# Fitting a helical minibinder to a haloarchaeal acetyltransferase

An exposed stretch of β-sheet poses an awkward chemical problem. At this site on the ribosomal-protein-alanine acetyltransferase of Halobacteria, valine, leucine and isoleucine side chains lie among glutamates, an arginine and several loops. A binder has to cover that mixed surface while compensating any polar group it takes out of water.

Target sequence: MVTIERDTTGAHVDDCHTLARGLDRGFNEAGLDAMAETLPEQTQYLAFDGGELLGFASIDEHGPTVAELAWLAVRPAAQGAGVGSRLLDGVADRLAADGVELLTVKTLAATADSEHYARVRSFYEAAGFRHVETIDPYPEWEPGNPCAIYVKPLAVD

Starting binder, 65 residues long: MSSKKRRRKKRLYRFLLRKVLRAAKDFFERRDRSDSPMSEEDEEELAEIRARLRKVHYLRRKIRR

Co-folded model of the target and the binder:
């Protein structure tokens, strides 16, 4: 049974970073370094199955009414099982209960595996995110890696 | 270089980001309630929101230097 747990203490930061490092098509070294620096300052939502971490979402709060999905990673074996959707539902429900009014995400639009990132974009759109703008070059990112910015209105609590 | 200056720029960035993202959210919610095609005024509003979002994100570039 998959469960979603909220971690406000950073107890699972290292586990999240290790999971992300193990993904074949996840994050380059600069991304993993940035993750290591930022996860401790964020809130993690964790998907577990029998003690095994299947995936996580890390939330960066931009004040009381806006939050950002800063990192999202799911093991490949779990990607077809709805774990990402369960993570986003848990995030959206908790943030809305806390009075957060919108969730934003930045996603990479161009990589060597364009089919993978098309599926990621479809995942966000199905979850109720709306595209606002795509920026290329995005500050801090290599040119040719467009940053698509989305917003999701959250249910009023 | 100055940590105080970096923190002030980060707070300004977050403030401006919150404002533009809320404008985008409000725009989309209003459009979702409408059956009409986007008007010229709607297109201009969306273009302004997008321009503001670009400017906010380019503020981050200056922080690195």
């Amino acid at each position: 049974m998959v469960t979603i747990e909220r971690d406000t203490t950073g107890a699972h930061v290292d586990d999240c970073h290790t999971l992300a490092r193990g993904l074949d098509r996840g994050f380059n070294e600069a991304g993993l370094d940035a993750m290591a620096e930022t996860l401790p300052e964020q809130t993690q939502y964790l998907a577990f199955d029998g003690g095994e971490l299947l995936g996580f979402a890390s939330i960066d709060e931009h004040g009381p009414t806006v939050a950002e999905l800063a990192w999202l990673a799911v093991r490949p074996a779990a990607q077809g099982a709805g774990v990402g959707s369960r993570l986003l539902d848990g995030v959206a429900d908790r943030l809305a209960a806390d009075g957060v009014e919108l969730l934003t995400v930045k996603t990479l639009a161009a990589t060597a595996d364009s089919e993978h990132y098309a599926r990621v974009r479809s995942f966000y759109e199905a979850a109720g995110f709306r595209h606002v703008e795509t920026i290329d070059p995005y500050p801090e990112w290599e040119p040719g890696n467009p940053c698509a910015i989305y917003v999701k209105p959250l249910a009023v609590d | 270089m100055s940590s105080k200056k970096r923190r002030r720029k980060k707070r300004l960035y977050r403030f401006l980001l919150r404002k533009v993202l809320r404008a985008a959210k409000d725009f989309f919610e209003r459009r979702d309630r409408s059956d009409s095609p986007m008007s010229e005024e709607d297109e201009e509003e969306l273009a302004e929101i997008r321009a503001r979002l670009r400017k906010v994100h380019y503020l981050r570039r200056k922080i690195r230097r």

The binder meets the site with two helices. Each variant is made from the best design so far, the incumbent, and compared with it, and every replacement is in the binder. All structures and binding effects here are computed rather than measured, and may be mistaken.

## R64K

The predicted verdict on R64K is essentially unchanged binding. R64, near the end of helix 2, rests against the target's E140, whereas the lysine finds no lasting partner. That contact seems dispensable, at least when the positive charge is kept. The starting design remains the incumbent.

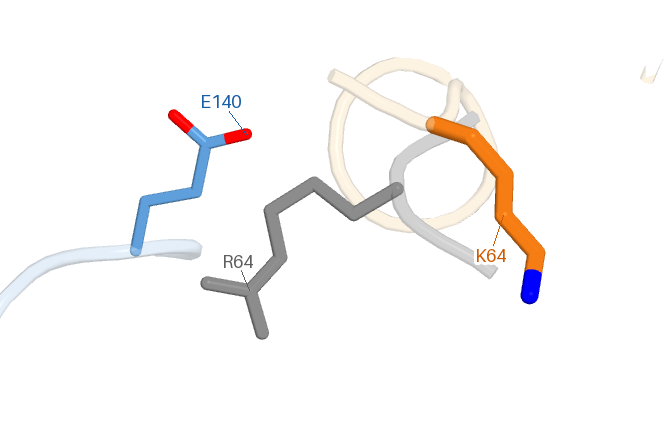
R64K beside target E140, with the old side chain in gray, the new one in orange and the target in blue. Throughout, dashed lines are the polar contacts of just the one model drawn; the text goes by what most predictions agree on, which may be fewer bonds.

## I49A and L53A

Binding under I49A and L53A is predicted to be severely impaired. In helix 2, L53 lies against the target's V132 and I149, while I49 only grazes V132. The double alanine cannot be placed reliably on the target and is dropped. Lost hydrophobic cover is a reasonable explanation, though the pair could also support the binder's own fold.

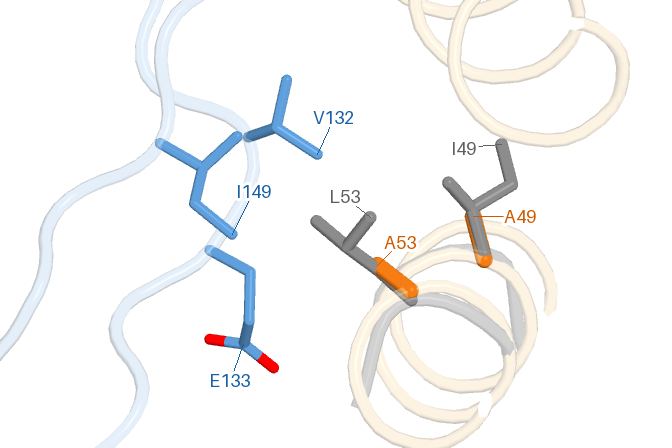
L53A and I49A near target V132, E133 and I149.

## R14G and R18V

The R14G, R18V variant seems, in the model, to bind less strongly than the incumbent. R14 makes a salt bridge to target D60 and a hydrogen bond to target H62, which glycine merely brushes. Valine keeps R18's contact with target V66 but loses its packing and backbone hydrogen bond at H62, and the bridge from binder R60 to target E140 also goes. Lost polar contacts or glycine's poor helix propensity could be responsible, and neither replacement is kept.

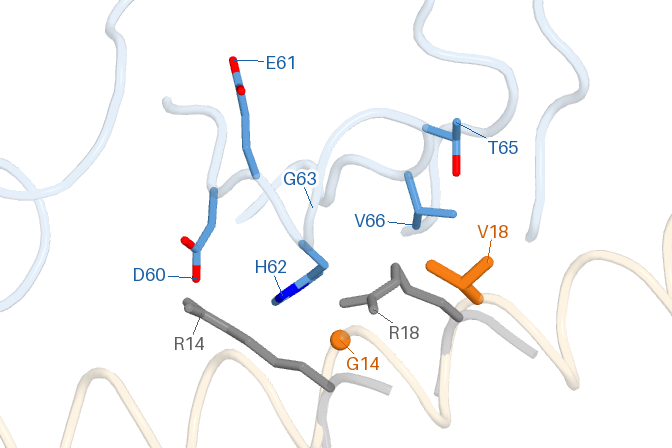
R18V and R14G with target D60, H62 and V66.

## R54Y

Against the target, R54Y is predicted to perform worse than the incumbent. The arginine pairs with target E133, donates a hydrogen bond to the backbone of T134 and leans on I135. Tyrosine retains only the I135 contact, and binder R14 loses its hydrogen bond to target H62. This acidic strand probably suits a flexible cation better than a neutral ring, and R54 stays.

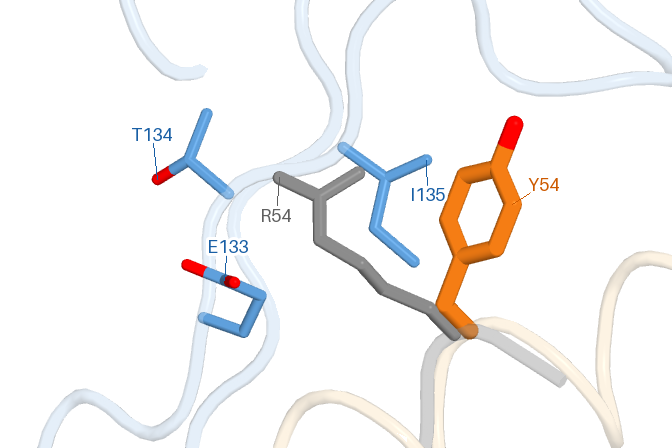
R54Y alongside target E133, T134 and I135.

## R22H

The modelled interface after R22H is plausibly far more stable. R22, in helix 1, hydrogen-bonds to target T65 and forms a salt bridge with E101. Histidine keeps the T65 bond and settles against the target's E101 and L102, while binder R18 picks up target P64. I infer that a compact polar ring fits here better than a long charged chain, offering both a hydrogen bond and a face for packing. This variant becomes the incumbent.

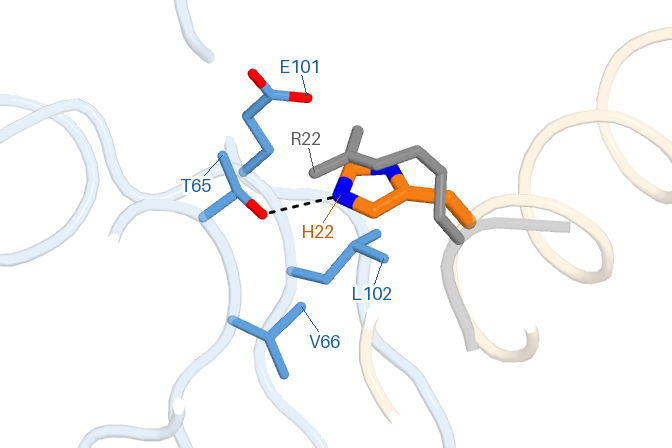
R22H among target T65, V66, E101 and L102.

## R50M, H57F and R60W

Under R50M, H57F and R60W, the computed affinity falls steeply. In the incumbent, R50 hydrogen-bonds to the backbone of target V132, H57 to target Y138, and R60 pairs with target E140, albeit close to the like charge of target K106. The replacements trade this polar chemistry for hydrophobic bulk. With no dependable bound structure for the variant, the blame cannot be divided, and all three are discarded.

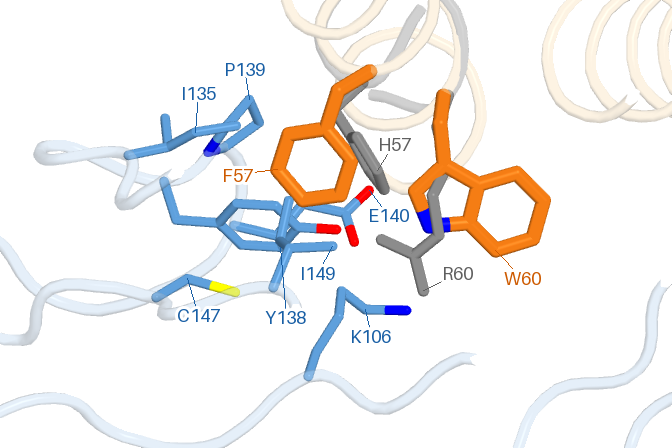
H57F and R60W, laid onto the earlier design's pose, near target K106, I135, Y138 and E140.

## F28K and R60M

For F28K with R60M, the prediction is greatly reduced binding. F28 covers the target's R130 and V132, so lysine would bring a positive charge up to an arginine and a nonpolar patch. Methionine, meanwhile, cannot reproduce R60's salt bridge to target E140. These are inferences from the incumbent, which stays, because the variant's position on the target is uncertain.

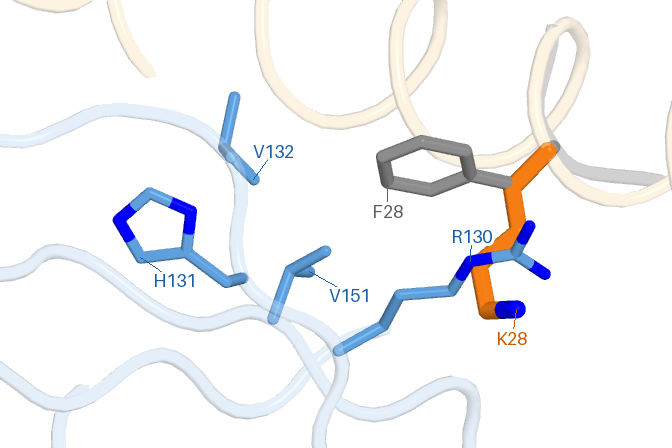
F28K, laid onto the earlier design's pose, with target R130, V132 and V151.

## F28H

Predicted binding is impaired under F28H. Histidine still lies against target R130 but gives up the phenylalanine's contact with V132, and binder L53 shifts from target V132 to E133. The smaller, more polar ring apparently covers this part of the sheet less well, so F28 is retained.

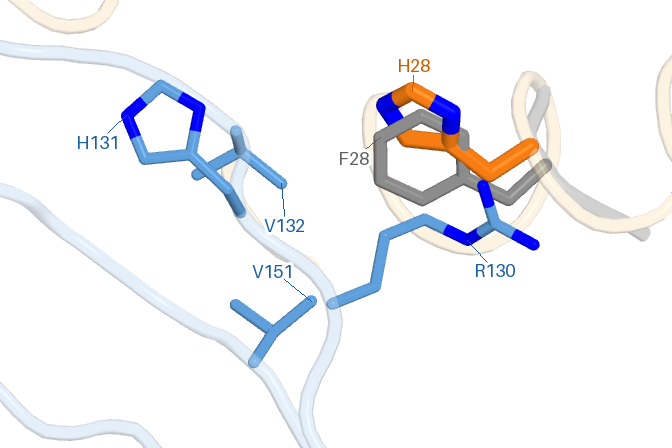
F28H facing target R130, H131, V132 and V151.

## L53M and R60L

With L53M and R60L, the binder is expected to hold the target more strongly than the incumbent does. Methionine keeps the contact with target I149 and touches E133 in place of V132. Leucine surrenders the salt bridge to target E140 but packs against P139 and E140, and no longer sets a positive charge near target K106.

Helix 1 adjusts too: K10 pairs with target E140, L21 reaches target L102 and H22 reaches target V66, while R14 loses its polar links to target D60, E61 and H62. Relief of repulsion and added packing may both contribute, and the two replacements go forward together.

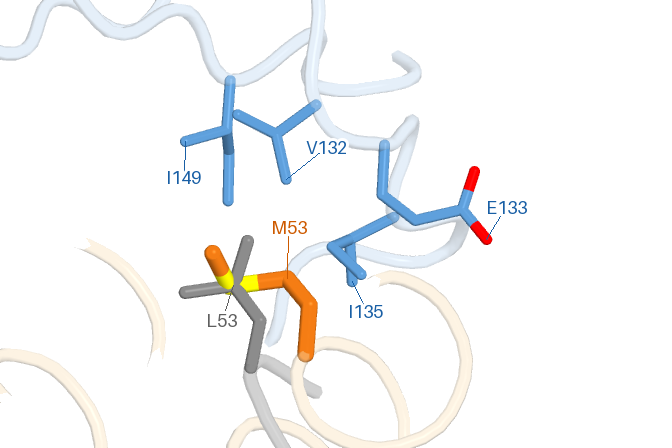
L53M against target V132, E133, I135 and I149.

## F28M and R64E

The F28M, R64E variant performs far worse than the incumbent in the prediction. Methionine touches the same target residues as F28 now does, R130 and V151. Glutamate loses R64's packing on target P139 and E140 and its hydrogen bond to the P139 backbone. Helix 1 regains contacts around target H62 but sheds others at V66, E101 and E140. An acid near target E140 and the loss of a flat ring are both credible costs, and neither replacement is kept.

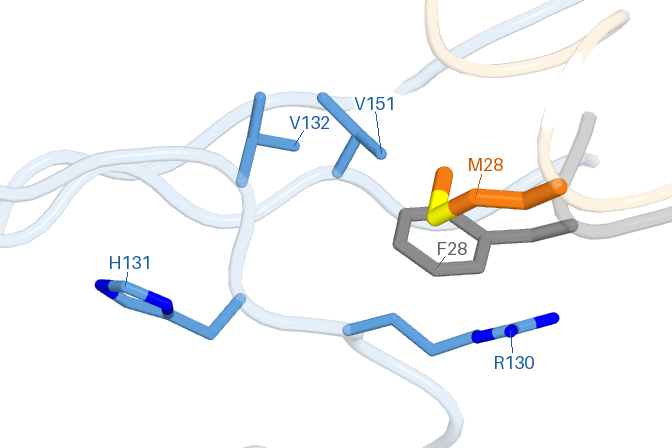
F28M beside target R130, V132 and V151.

## R18Y, A24V and D32S

After R18Y, A24V and D32S, the computed interface is plausibly much less stable. In the incumbent, R18 lies across target H62 and V66, A24 sits against target V132, and D32 pairs with target R130. Serine cannot supply that charge, and valine may crowd a space suited to alanine, but no trustworthy complex emerges to test either idea. The incumbent stands.

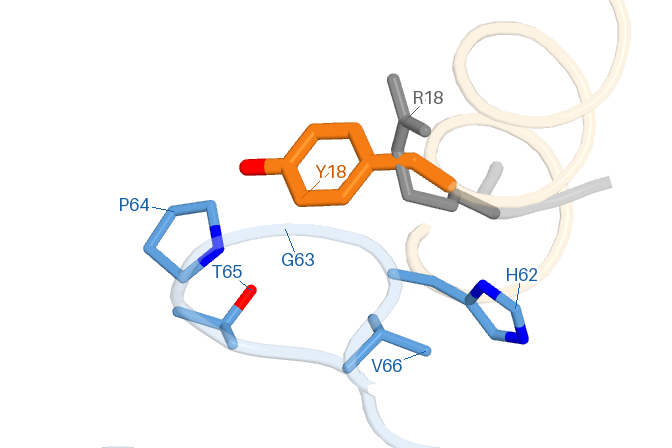
R18Y near the target segment from H62 to V66.

## R7E

Under R7E, the predicted affinity moves downward. Neither side chain has a persistent target contact. Elsewhere, binder K10, M53 and L60 lose their contacts with target E140, E133 and P139 respectively, while binder H57 gains target I149. Nothing at position 7 itself explains the result, and the replacement is not adopted.

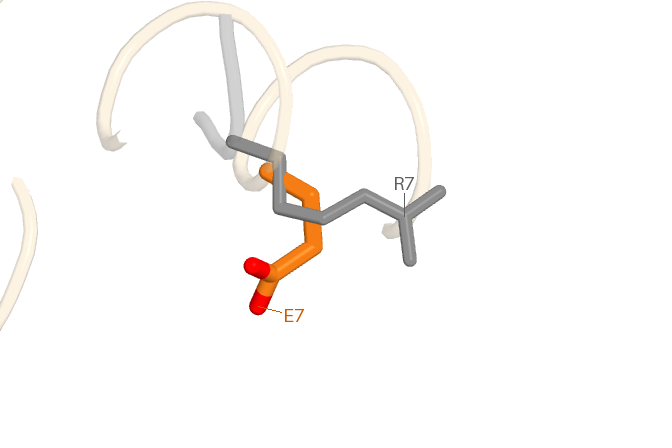
R7E, with no target residue close enough to be drawn.

## R18L and H22Y

The computed verdict on R18L with H22Y is reduced binding. Tyrosine reproduces the histidine's hydrogen bonds to target T65 and E101, along with its packing. Leucine holds target V66 but loses H62, and the contacts of binder K10, M53, H57 and L60 change as they do with R7E. Uncovering H62 is a possible cost, as with R18V, though the larger ring at position 22 cannot be cleared. Both are set aside.

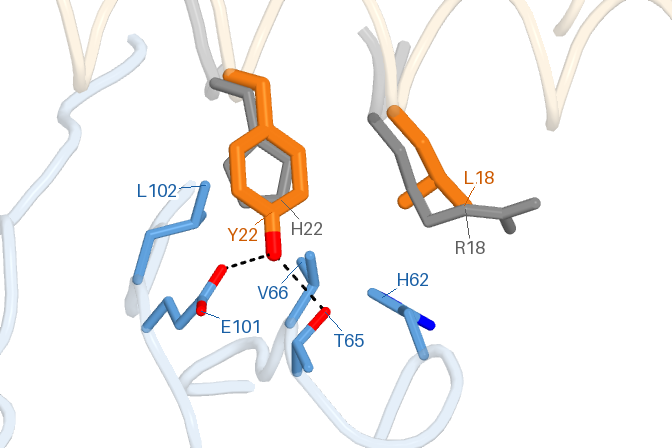
H22Y and R18L with target H62, T65, V66, E101 and L102.

## F28L, D32N and R50N

Modelled binding is heavily impaired under F28L, D32N and R50N. F28 and D32 both engage target R130, by packing and by charge, while R50 bonds to the backbone of target V132 and pairs with E133. Neutral asparagines cannot form those salt bridges, and leucine lacks the aromatic face. The variant yields no reliable binding geometry, perhaps because both helices lose their footing at once, and it is dropped.

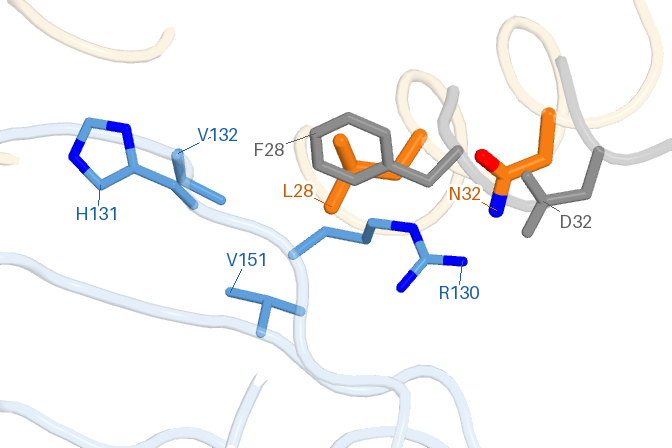
F28L and D32N near target R130, V132 and V151.

## E29V, L46F and Y58E

The E29V, L46F, Y58E variant appears in the prediction to bind more strongly than the incumbent. Valine rests on target P153 as glutamate does, arguably a better match for a nonpolar proline ring. F46 lightly brushes target H131 and V132, where leucine has no lasting contact, and position 58 has no steady partner either way. Binder F28 gains target V132, while K25 loses its packing against target E101. These modest shifts do not single out a cause, and all three replacements enter the incumbent.

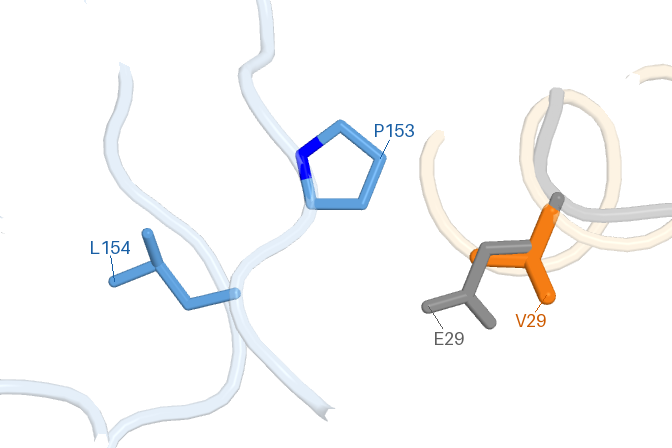
E29V next to target P153 and L154.

## H57L, L60E and R61K

Against the target, the H57L, L60E, R61K variant is expected to fare worse than the incumbent. L57 keeps target I135 but loses Y138. E60 hydrogen-bonds to that tyrosine, abandoning leucine's packing on target P139 and E140, and K61 keeps P139 while adding a bond to the backbone of target P137. Binder F28 also loses target V151, and K10 its bridge to E140. The new hydrogen bonds may not repay the lost packing and an added acid near E140, and the variant is not taken up.

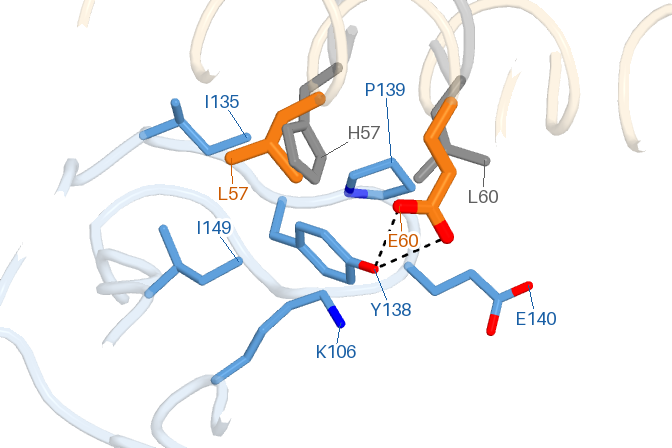
H57L and L60E among target I135, Y138, P139 and E140.

## R7E, K19D and R50K

The predicted interface after R7E, K19D and R50K is plausibly as stable as before. Positions 7 and 19 have no steady target partners, and lysine reproduces R50's backbone bond to target V132 and salt bridge to E133. The bridge from binder K10 to target E140 disappears without evident cost. The earlier penalty for R7E therefore seems to depend on context. The incumbent is unchanged.

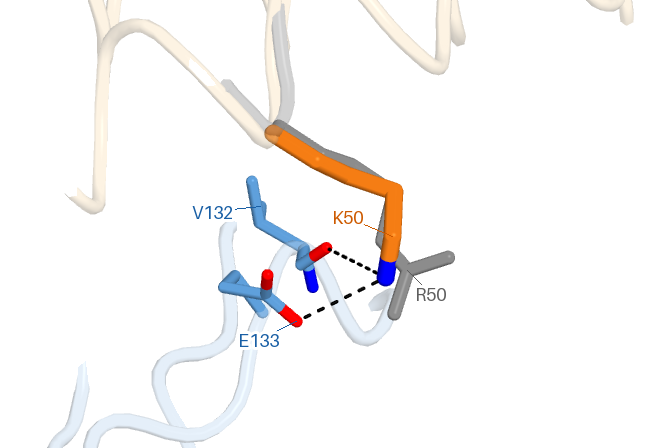
R50K beside target V132 and E133.

## K10E, L16R and M53L

Under K10E, L16R and M53L, the computed affinity hardly moves. K10E removes the bridge to target E140, position 16 stays out of contact, and L53 returns to target V132 and I149. Binder H22, R50 and R54 gain contacts with target E101, V132 and I135 respectively, which may offset any loss. Both leucine and methionine seem acceptable at position 53, and the incumbent stays.

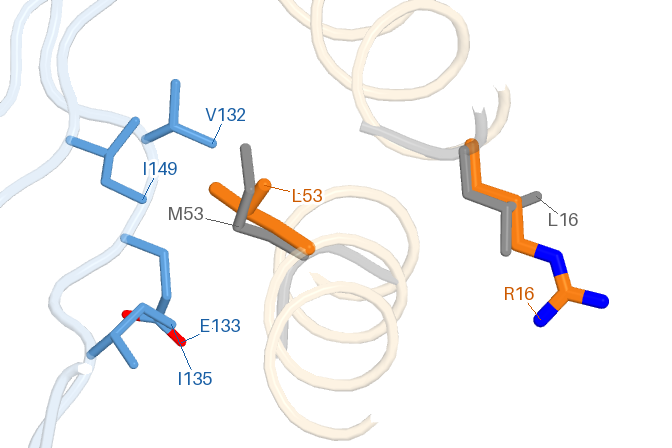
M53L and L16R, with target V132, E133, I135 and I149.

## R18K, R33K and R61Q

For R18K, R33K and R61Q, the predicted verdict is roughly unchanged binding. K18 spans target H62 and V66 as arginine does, and Q61 preserves the contact with target P139, suggesting that neither position needs a guanidinium group. K33 adds a salt bridge to target D157, where R33 has no steady partner, without a net gain for the variant. None of the three is carried forward.

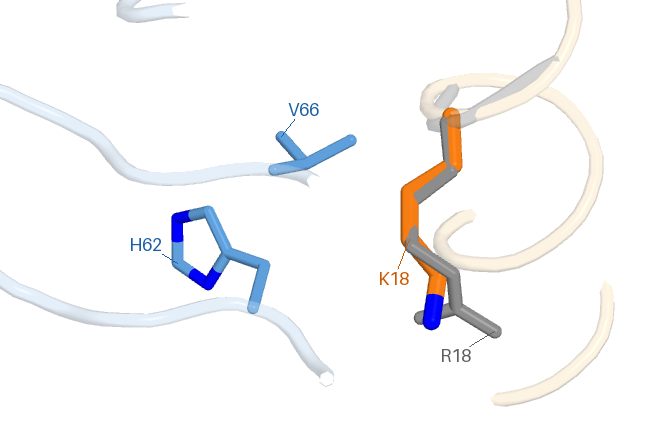
R18K against target H62 and V66.

## The design with R22H, E29V, L46F, L53M, Y58E and R60L

The best design overall carries these six replacements. It is predicted to bind far better than the starting design, and its interface is modelled with confidence.

Final sequence: MSSKKRRRKKRLYRFLLRKVLHAAKDFFVRRDRSDSPMSEEDEEEFAEIRARMRKVHELLRKIRR

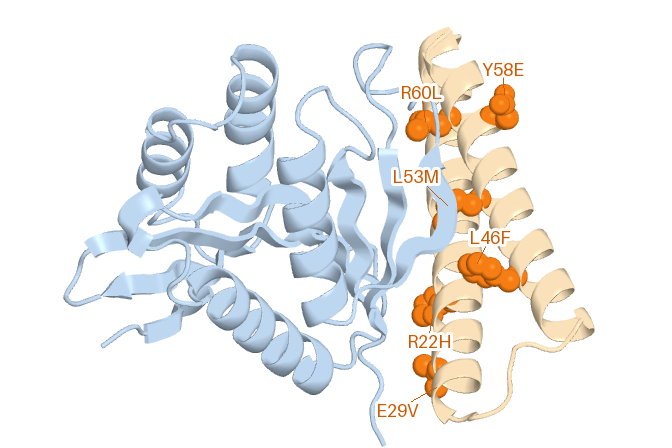
The whole final complex, with the target in pale blue, the binder in pale orange and the side chains that differ from the start as orange spheres.

## What this target wants from a binder

The predictions favor nonpolar cover over the target's strands. Binder L21 lies on target L102 and T104, A24 on V132, F28 across R130, V132 and V151, and methionine or leucine at 53 on I149. Phenylalanine is the preferred residue at 28: every variant replacing it fares worse, although only histidine is tried alone. At binder position 22, histidine gives the one large gain traceable to a single replacement, apparently by combining a hydrogen bond to target T65 with close packing.

Around that core, the models favor matched charges: binder D32 opposite target R130, and arginine or lysine at 50 with arginine at 54 opposite target E133. Binder K25 pairs with target E101, though it is never varied. The target's loops appear to suit a long arginine or lysine at binder position 18 for H62, histidine at 57 for Y138, and leucine at 60 for P139 and E140, with valine at 29 for P153 on the sheet. Most of these preferences rest on combined replacements.

The predictions argue against shrinking the hydrophobic core, making position 28 polar, neutralizing the partners of target R130 and E133, or placing acids at binder positions 60 and 64, near target E140. Peripheral salt bridges, such as those from binder positions 10 and 33, can come and go with little predicted effect, so an extra ion pair is not by itself a sign of a better design.